Client: The target is a polyhydroxyalkanoic acid system protein from Pseudomonadales, possibly one domain of it: MSSIRIEREHSLGLEAARGKAEAIAARLASDFGVSSQWAGDDLELSHSAANGRIQVEEDRVRIELKLGLMLAAMKAPIQAKIERSLEKALGQA

The starting design is a 76-residue minibinder: SEFERLLRGFGPEVQIPLIYRRHRRAMRMLARATRALLRSAGGDEEEARRIRRAARAAVRIIIRYHRRLLREARAQ

This is the structural model for those sequences.
Amino acid sequence: MSSIRIEREHSLGLEAARGKAEAIAARLASDFGVSSQWAGDDLELSHSAANGRIQVEEDRVRIELKLGLMLAAMKAPIQAKIERSLEKALGQA
Amino acid sequence: SEFERLLRGFGPEVQIPLIYRRHRRAMRMLARATRALLRSAGGDEEEARRIRRAARAAVRIIIRYHRRLLREARAQ
Repeated sequence: MSSIRIEREHSLGLEAARGKAEAIAARLASDFGVSSQWAGDDLELSHSAANGRIQVEEDRVRIELKLGLMLAAMKAPIQAKIERSLEKALGQA
Repeated sequence: SEFERLLRGFGPEVQIPLIYRRHRRAMRMLARATRALLRSAGGDEEEARRIRRAARAAVRIIIRYHRRLLREARAQ
């Protein structure tokens, strides 16, 4: 199973970063049909072809996404899109 | 896999329709992901070419798996 792991530091603080994680998840819901649910400071992501989470901390955000067989070949473009979205959300674009 | 375990509970007359149904779902999901990624590329032709190339590779993987499952079901 192919995995995407992305980590970026930030200085937004936990509350603001949680808001950015929600914005990312909303974009993924709009574009790919991903659903999301908070479990503590982890925003869990669910999809029939992929699962993962956005882990939010005071000074960094980590995104982990495990791709199923049908999306494994698409790993590179999916990772690039998520990296750009995270950088933009954290004001680092 | 979980799908392959499910199939083993049936004979070929039930397996074959299930295999085609799974194939159609896989192709629809790939098409949705490809369209979303192309929209996100915003007219960047280099990125669009990379996305289409990856999508073609994904299609080949899906077709190879589909054909394998069909061969196994028909050999019963």

Where do they meet?

Consultant: The binder's second and third helices cover the target's loop from Leu69 to Met74, helical residues including Asp31, Phe32, Pro77, Lys81 and Arg84, and the area around strand residue His47. The structures and outcomes here are all predictions, with no measured affinities behind them.

Client: Binder Ala58, in helix 3, grazes target Met70, Ala73 and Met74. In what direction, if any, would A58F move binding?

Consultant: Sharply downward, by prediction. The mutant has no reliable placement on the target, perhaps because a broad, rigid ring cannot fit against this loop.

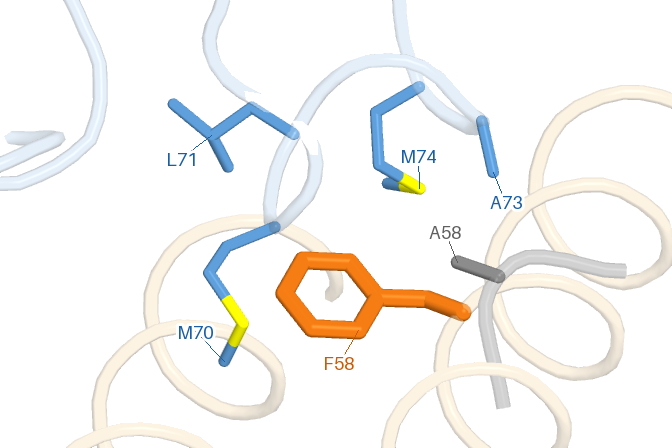
A58F beside target Met70, Leu71, Ala73 and Met74, with the old side chain gray, the new one orange and target residues blue. The close-ups each come from a single predicted structure, whose polar contacts are dashed; the text follows the consensus of the predictions, so the two can differ.

Client: Binder Ser40, in helix 2, lies against target Lys81 and hydrogen-bonds to it. Is binding enhanced by S40I?

Consultant: No, it is predicted to be greatly diminished, and the docking becomes uncertain. Isoleucine probably suits this charged neighborhood poorly, being branched, greasy and without a hydroxyl.

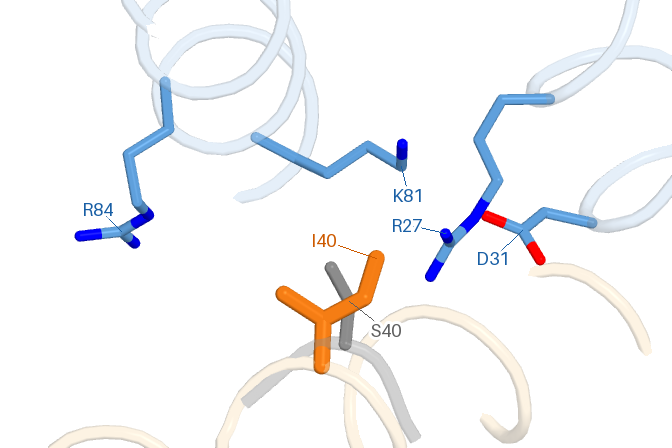
S40I with target Arg27, Asp31, Lys81 and Arg84.

Client: Binder Ala54, in helix 3, rests on target Met74. Is A54M predicted to be the better binder?

Consultant: No, far worse. No convincing complex emerges, which suggests there is too little room for a long side chain.

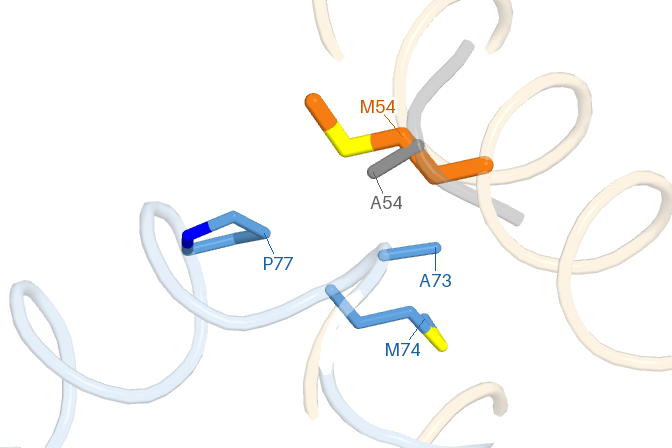
A54M with target Ala73, Met74 and Pro77.

Client: Binder Arg32, in helix 2, skims target Ala29, Asp31, Phe32 and Gly33. What does R32K do to affinity?

Consultant: It leaves predicted affinity about where it is. Lysine settles against target Asp31, apparently an even trade for those light contacts.

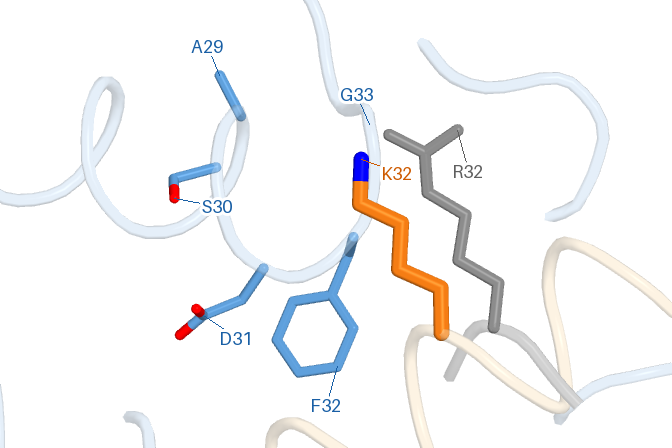
R32K with target Ala29 through Gly33.

Client: Binder Thr34, in helix 2, only brushes target Met74. Can the T34A mutant out-bind the incumbent, our best design so far?

Consultant: No, the prediction is roughly a tie. Alanine brushes the same methionine, so threonine's extra atoms seem to add little. The starting design remains the incumbent.

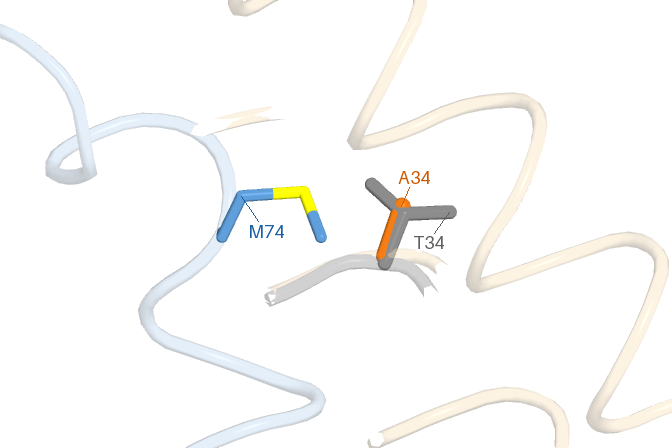
T34A with target Met74.

Client: Binder Ala26, in helix 2, sits against target Met70. Which way, if any, would A26N move binding?

Consultant: Upward in the prediction, so this becomes the incumbent. Asparagine keeps the Met70 contact, which alone explains little. Elsewhere, binder Arg32 gains hydrogen bonds to the backbone of target Ala29 and Ser30, and binder Ser40 to target Arg84, so the helix may seat better.

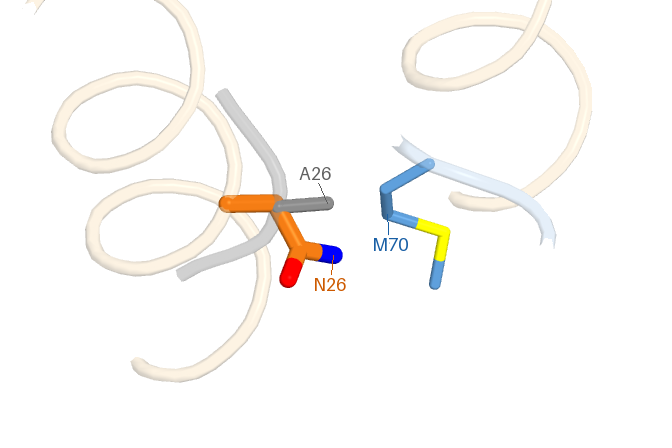
A26N with target Met70.

Client: Binder Glu47, in helix 3, forms a salt bridge with target Arg84. Does E47Q enhance binding?

Consultant: No, predicted binding is diminished. Glutamine makes no lasting target contact. Losing touch with Arg84 may be the cost, though that does not establish that a negative charge is required.

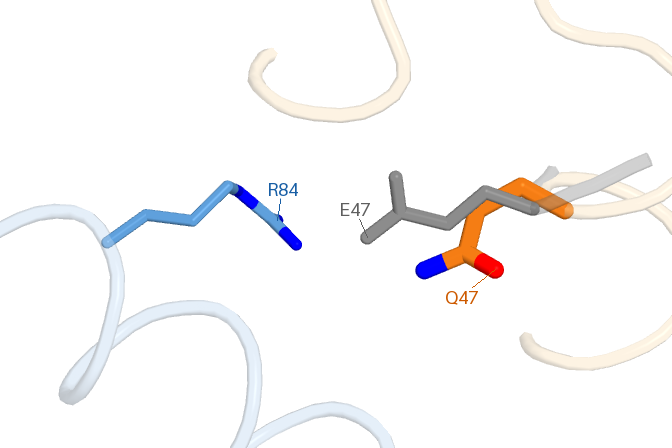
E47Q with target Arg84.

Client: Binder Ala33, in helix 2, contacts target Phe32. Is A33I predicted to be the better binder?

Consultant: Yes, predicted better, and it joins A26N in the incumbent. Isoleucine keeps target Phe32 and also reaches Leu71, probably filling hydrophobic space that alanine leaves open.

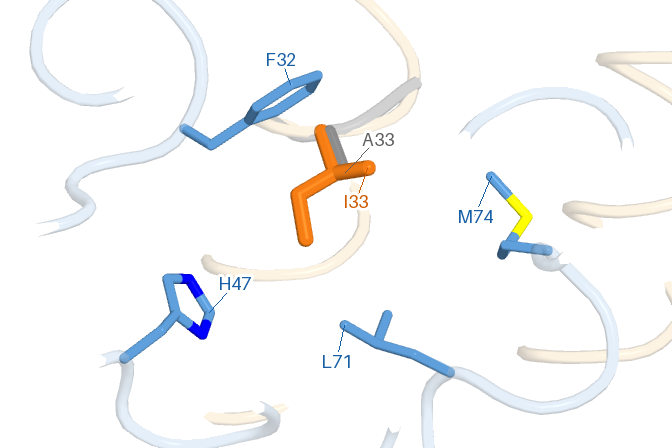
A33I with target Phe32, His47, Leu71 and Met74.

Client: Binder Tyr65, in helix 3, leans on target Met70. What does Y65W do to affinity?

Consultant: Little, by prediction. Tryptophan leans on the same methionine, and either aromatic ring seems to serve.

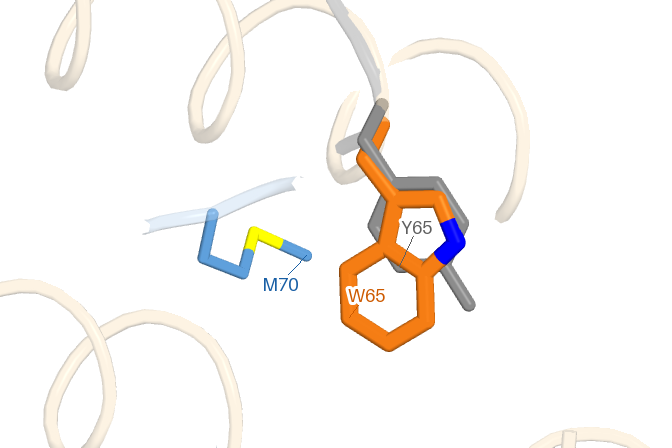
Y65W with target Met70.

Client: The incumbent still has Glu47 paired with target Arg84. Can E47H out-bind it?

Consultant: No, they are predicted to be about level. Histidine has only a glancing contact with Arg84, and binder Ser40 loses its hydrogen bond to that arginine. The salt bridge thus appears dispensable, and the contacts do not clearly explain why histidine fares better than glutamine.

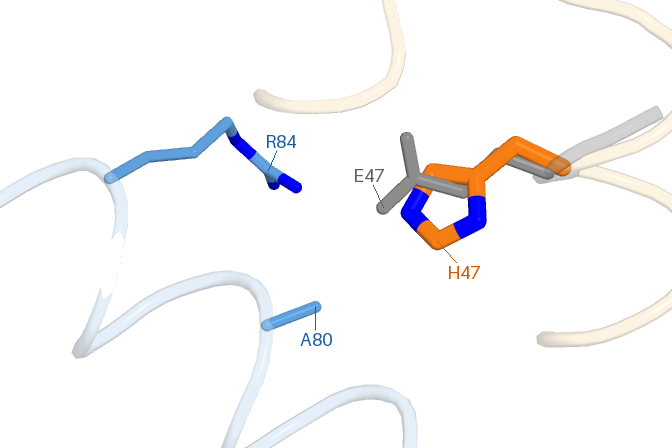
E47H with target Ala80 and Arg84.

Client: Binder Met29, in helix 2, nestles against target His47, Ala49 and Leu71. In what direction would M29R move binding, if at all?

Consultant: Downward, as modelled. Arginine trades those partners for contact with target Met70 and a hydrogen bond to Ser48. Binder Asn26 picks up target Met70, binder Tyr65 shifts from Met70 to Leu69, and binder Arg32 leaves target Phe32. The new bond probably cannot repay the lost nonpolar fit.

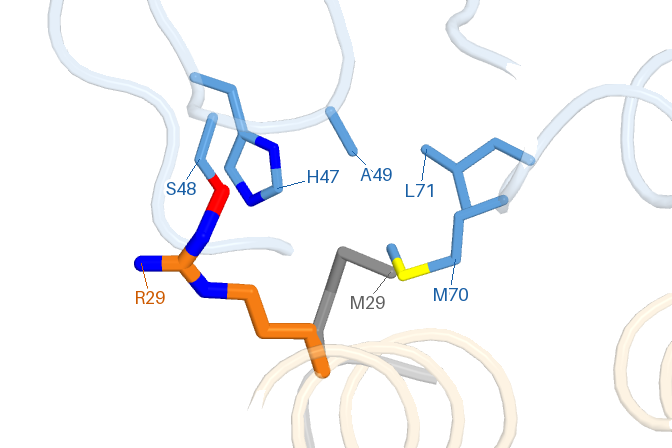
M29R with target His47, Ser48, Ala49, Met70 and Leu71.

Client: Binder Arg32 now touches target Phe32 and hydrogen-bonds to the backbone of Ala29 and Ser30. Is binding enhanced by R32N?

Consultant: No, it is predicted to be essentially unaltered, although asparagine merely grazes target Asp31. Those backbone bonds seem to count for little, which also weakens them as an explanation for A26N.

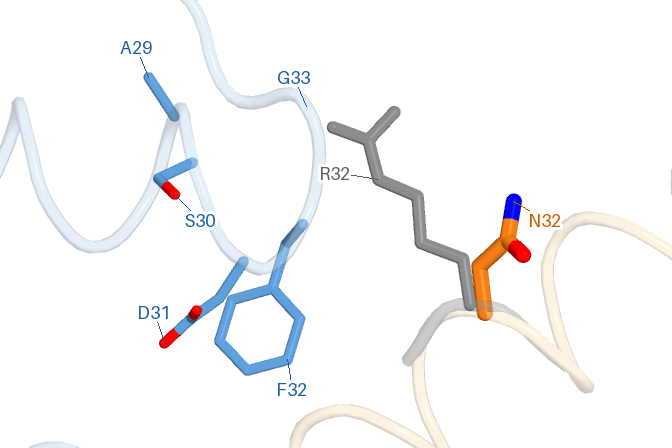
R32N with target Ala29 through Gly33.

Client: Binder Ala31, in helix 2, has no persistent target contact. Is A31R predicted to bind better?

Consultant: No, comparably. Arginine finds no partner on the target either, presumably because the position lies outside the interface.

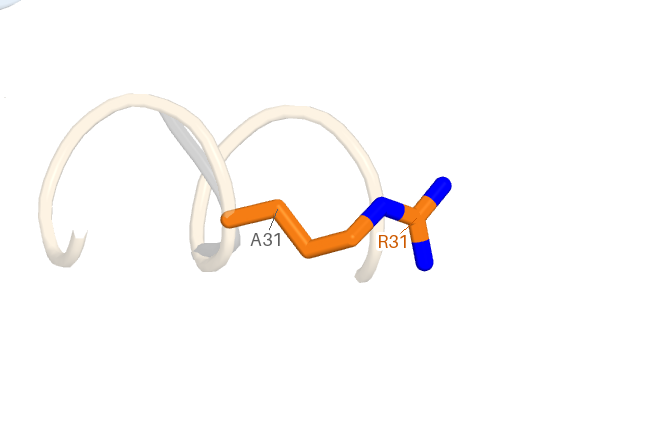
A31R, with no target residue near enough to draw.

Client: In the incumbent, Ala58 rests against target Met74. What does A58Q do to affinity?

Consultant: It raises predicted affinity and is carried forward. Glutamine hydrogen-bonds to the backbone of target Leu69, Met70, Ala72 and Ala73, and lies against Met70, Leu71, Ala73 and Met74. Binder Asn26 and Met29 also gain contact with target Met70, while binder Arg32 loses target Phe32. Unlike phenylalanine, a slender, flexible side chain with an amide tip can plausibly enter the loop and satisfy its backbone.

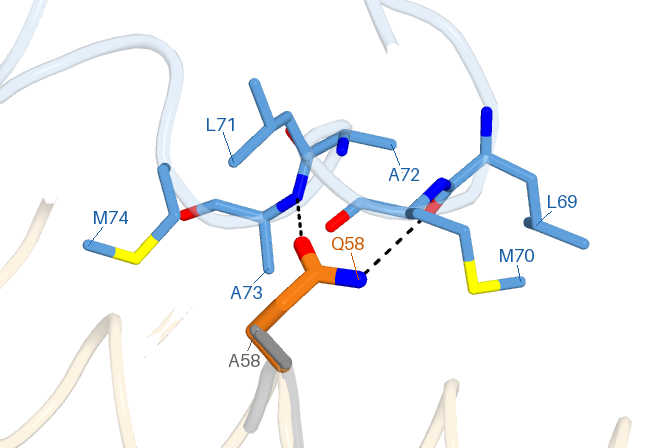
A58Q with target Leu69 through Met74.

Client: Binder Ala55, in helix 3, touches target Met74. Can A55V out-bind the new incumbent?

Consultant: No, the prediction is close to a draw. Valine meets the same methionine, so the modest extra bulk seems tolerated but unrewarded.

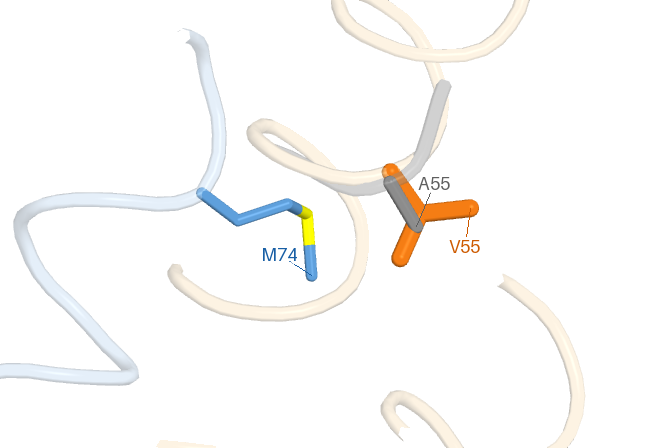
A55V with target Met74.

Client: Binder Ile33 sits against target Phe32 and Leu71. Which way, if any, would I33K move binding?

Consultant: Steeply downward, by prediction. Lysine keeps both contacts and adds hydrogen bonds to target His47 and the Phe32 backbone. However, binder Arg32 loses its bond to the target's Ser30 backbone, and binder Arg39 its salt bridge with target Asp31. Burying a charge among hydrophobic residues likely costs more than the new bonds return.

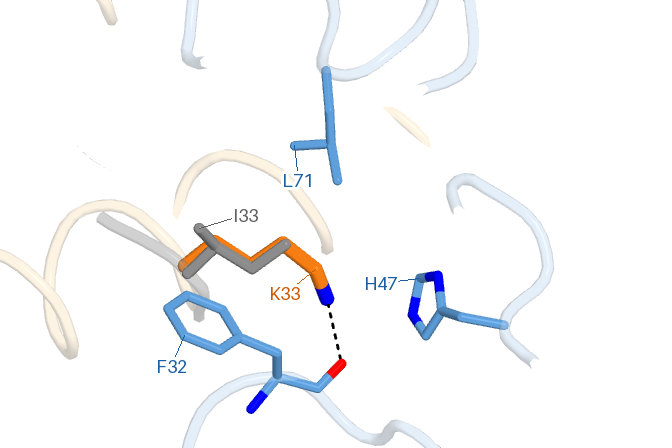
I33K with target Phe32, His47 and Leu71.

Client: Which design is best overall?

Consultant: The one carrying A26N, A33I and A58Q, predicted to bind far better than the start, with a confidently modelled interface: SEFERLLRGFGPEVQIPLIYRRHRRNMRMLARITRALLRSAGGDEEEARRIRRAARAQVRIIIRYHRRLLREARAQ

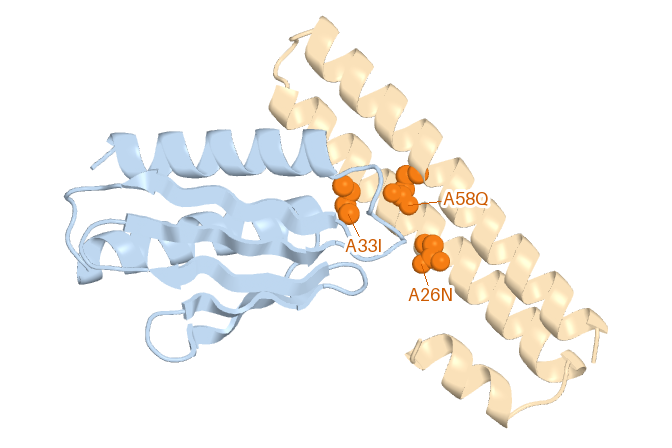
The final complex, with the target pale blue, the binder pale orange and side chains that differ from the start as orange spheres.

Client: What does this target want from a binder?

Consultant: The predictions favor a hydrophobic center: binder Met29 against target His47, Ala49 and Leu71, and binder Ile33 against target Phe32 and Leu71. Binder Leu30, Leu37, Ile61 and Ile62 add nonpolar contacts, though no substitution tests them. For the target's Leu69 to Met74 loop, the predictions favor a flexible amide at binder position 58 to bond with the backbone. They also prefer Asn26 beside target Met70, for less clear reasons.

On the binder, keep position 54 small, position 40 small and polar, and glutamate or histidine at 47. Positions 31, 32, 34, 55 and 65 tolerate the substitutions tried without gain. The predictions argue against positive charge at 29 or 33, phenylalanine at 58, methionine at 54, isoleucine at 40 and glutamine at 47.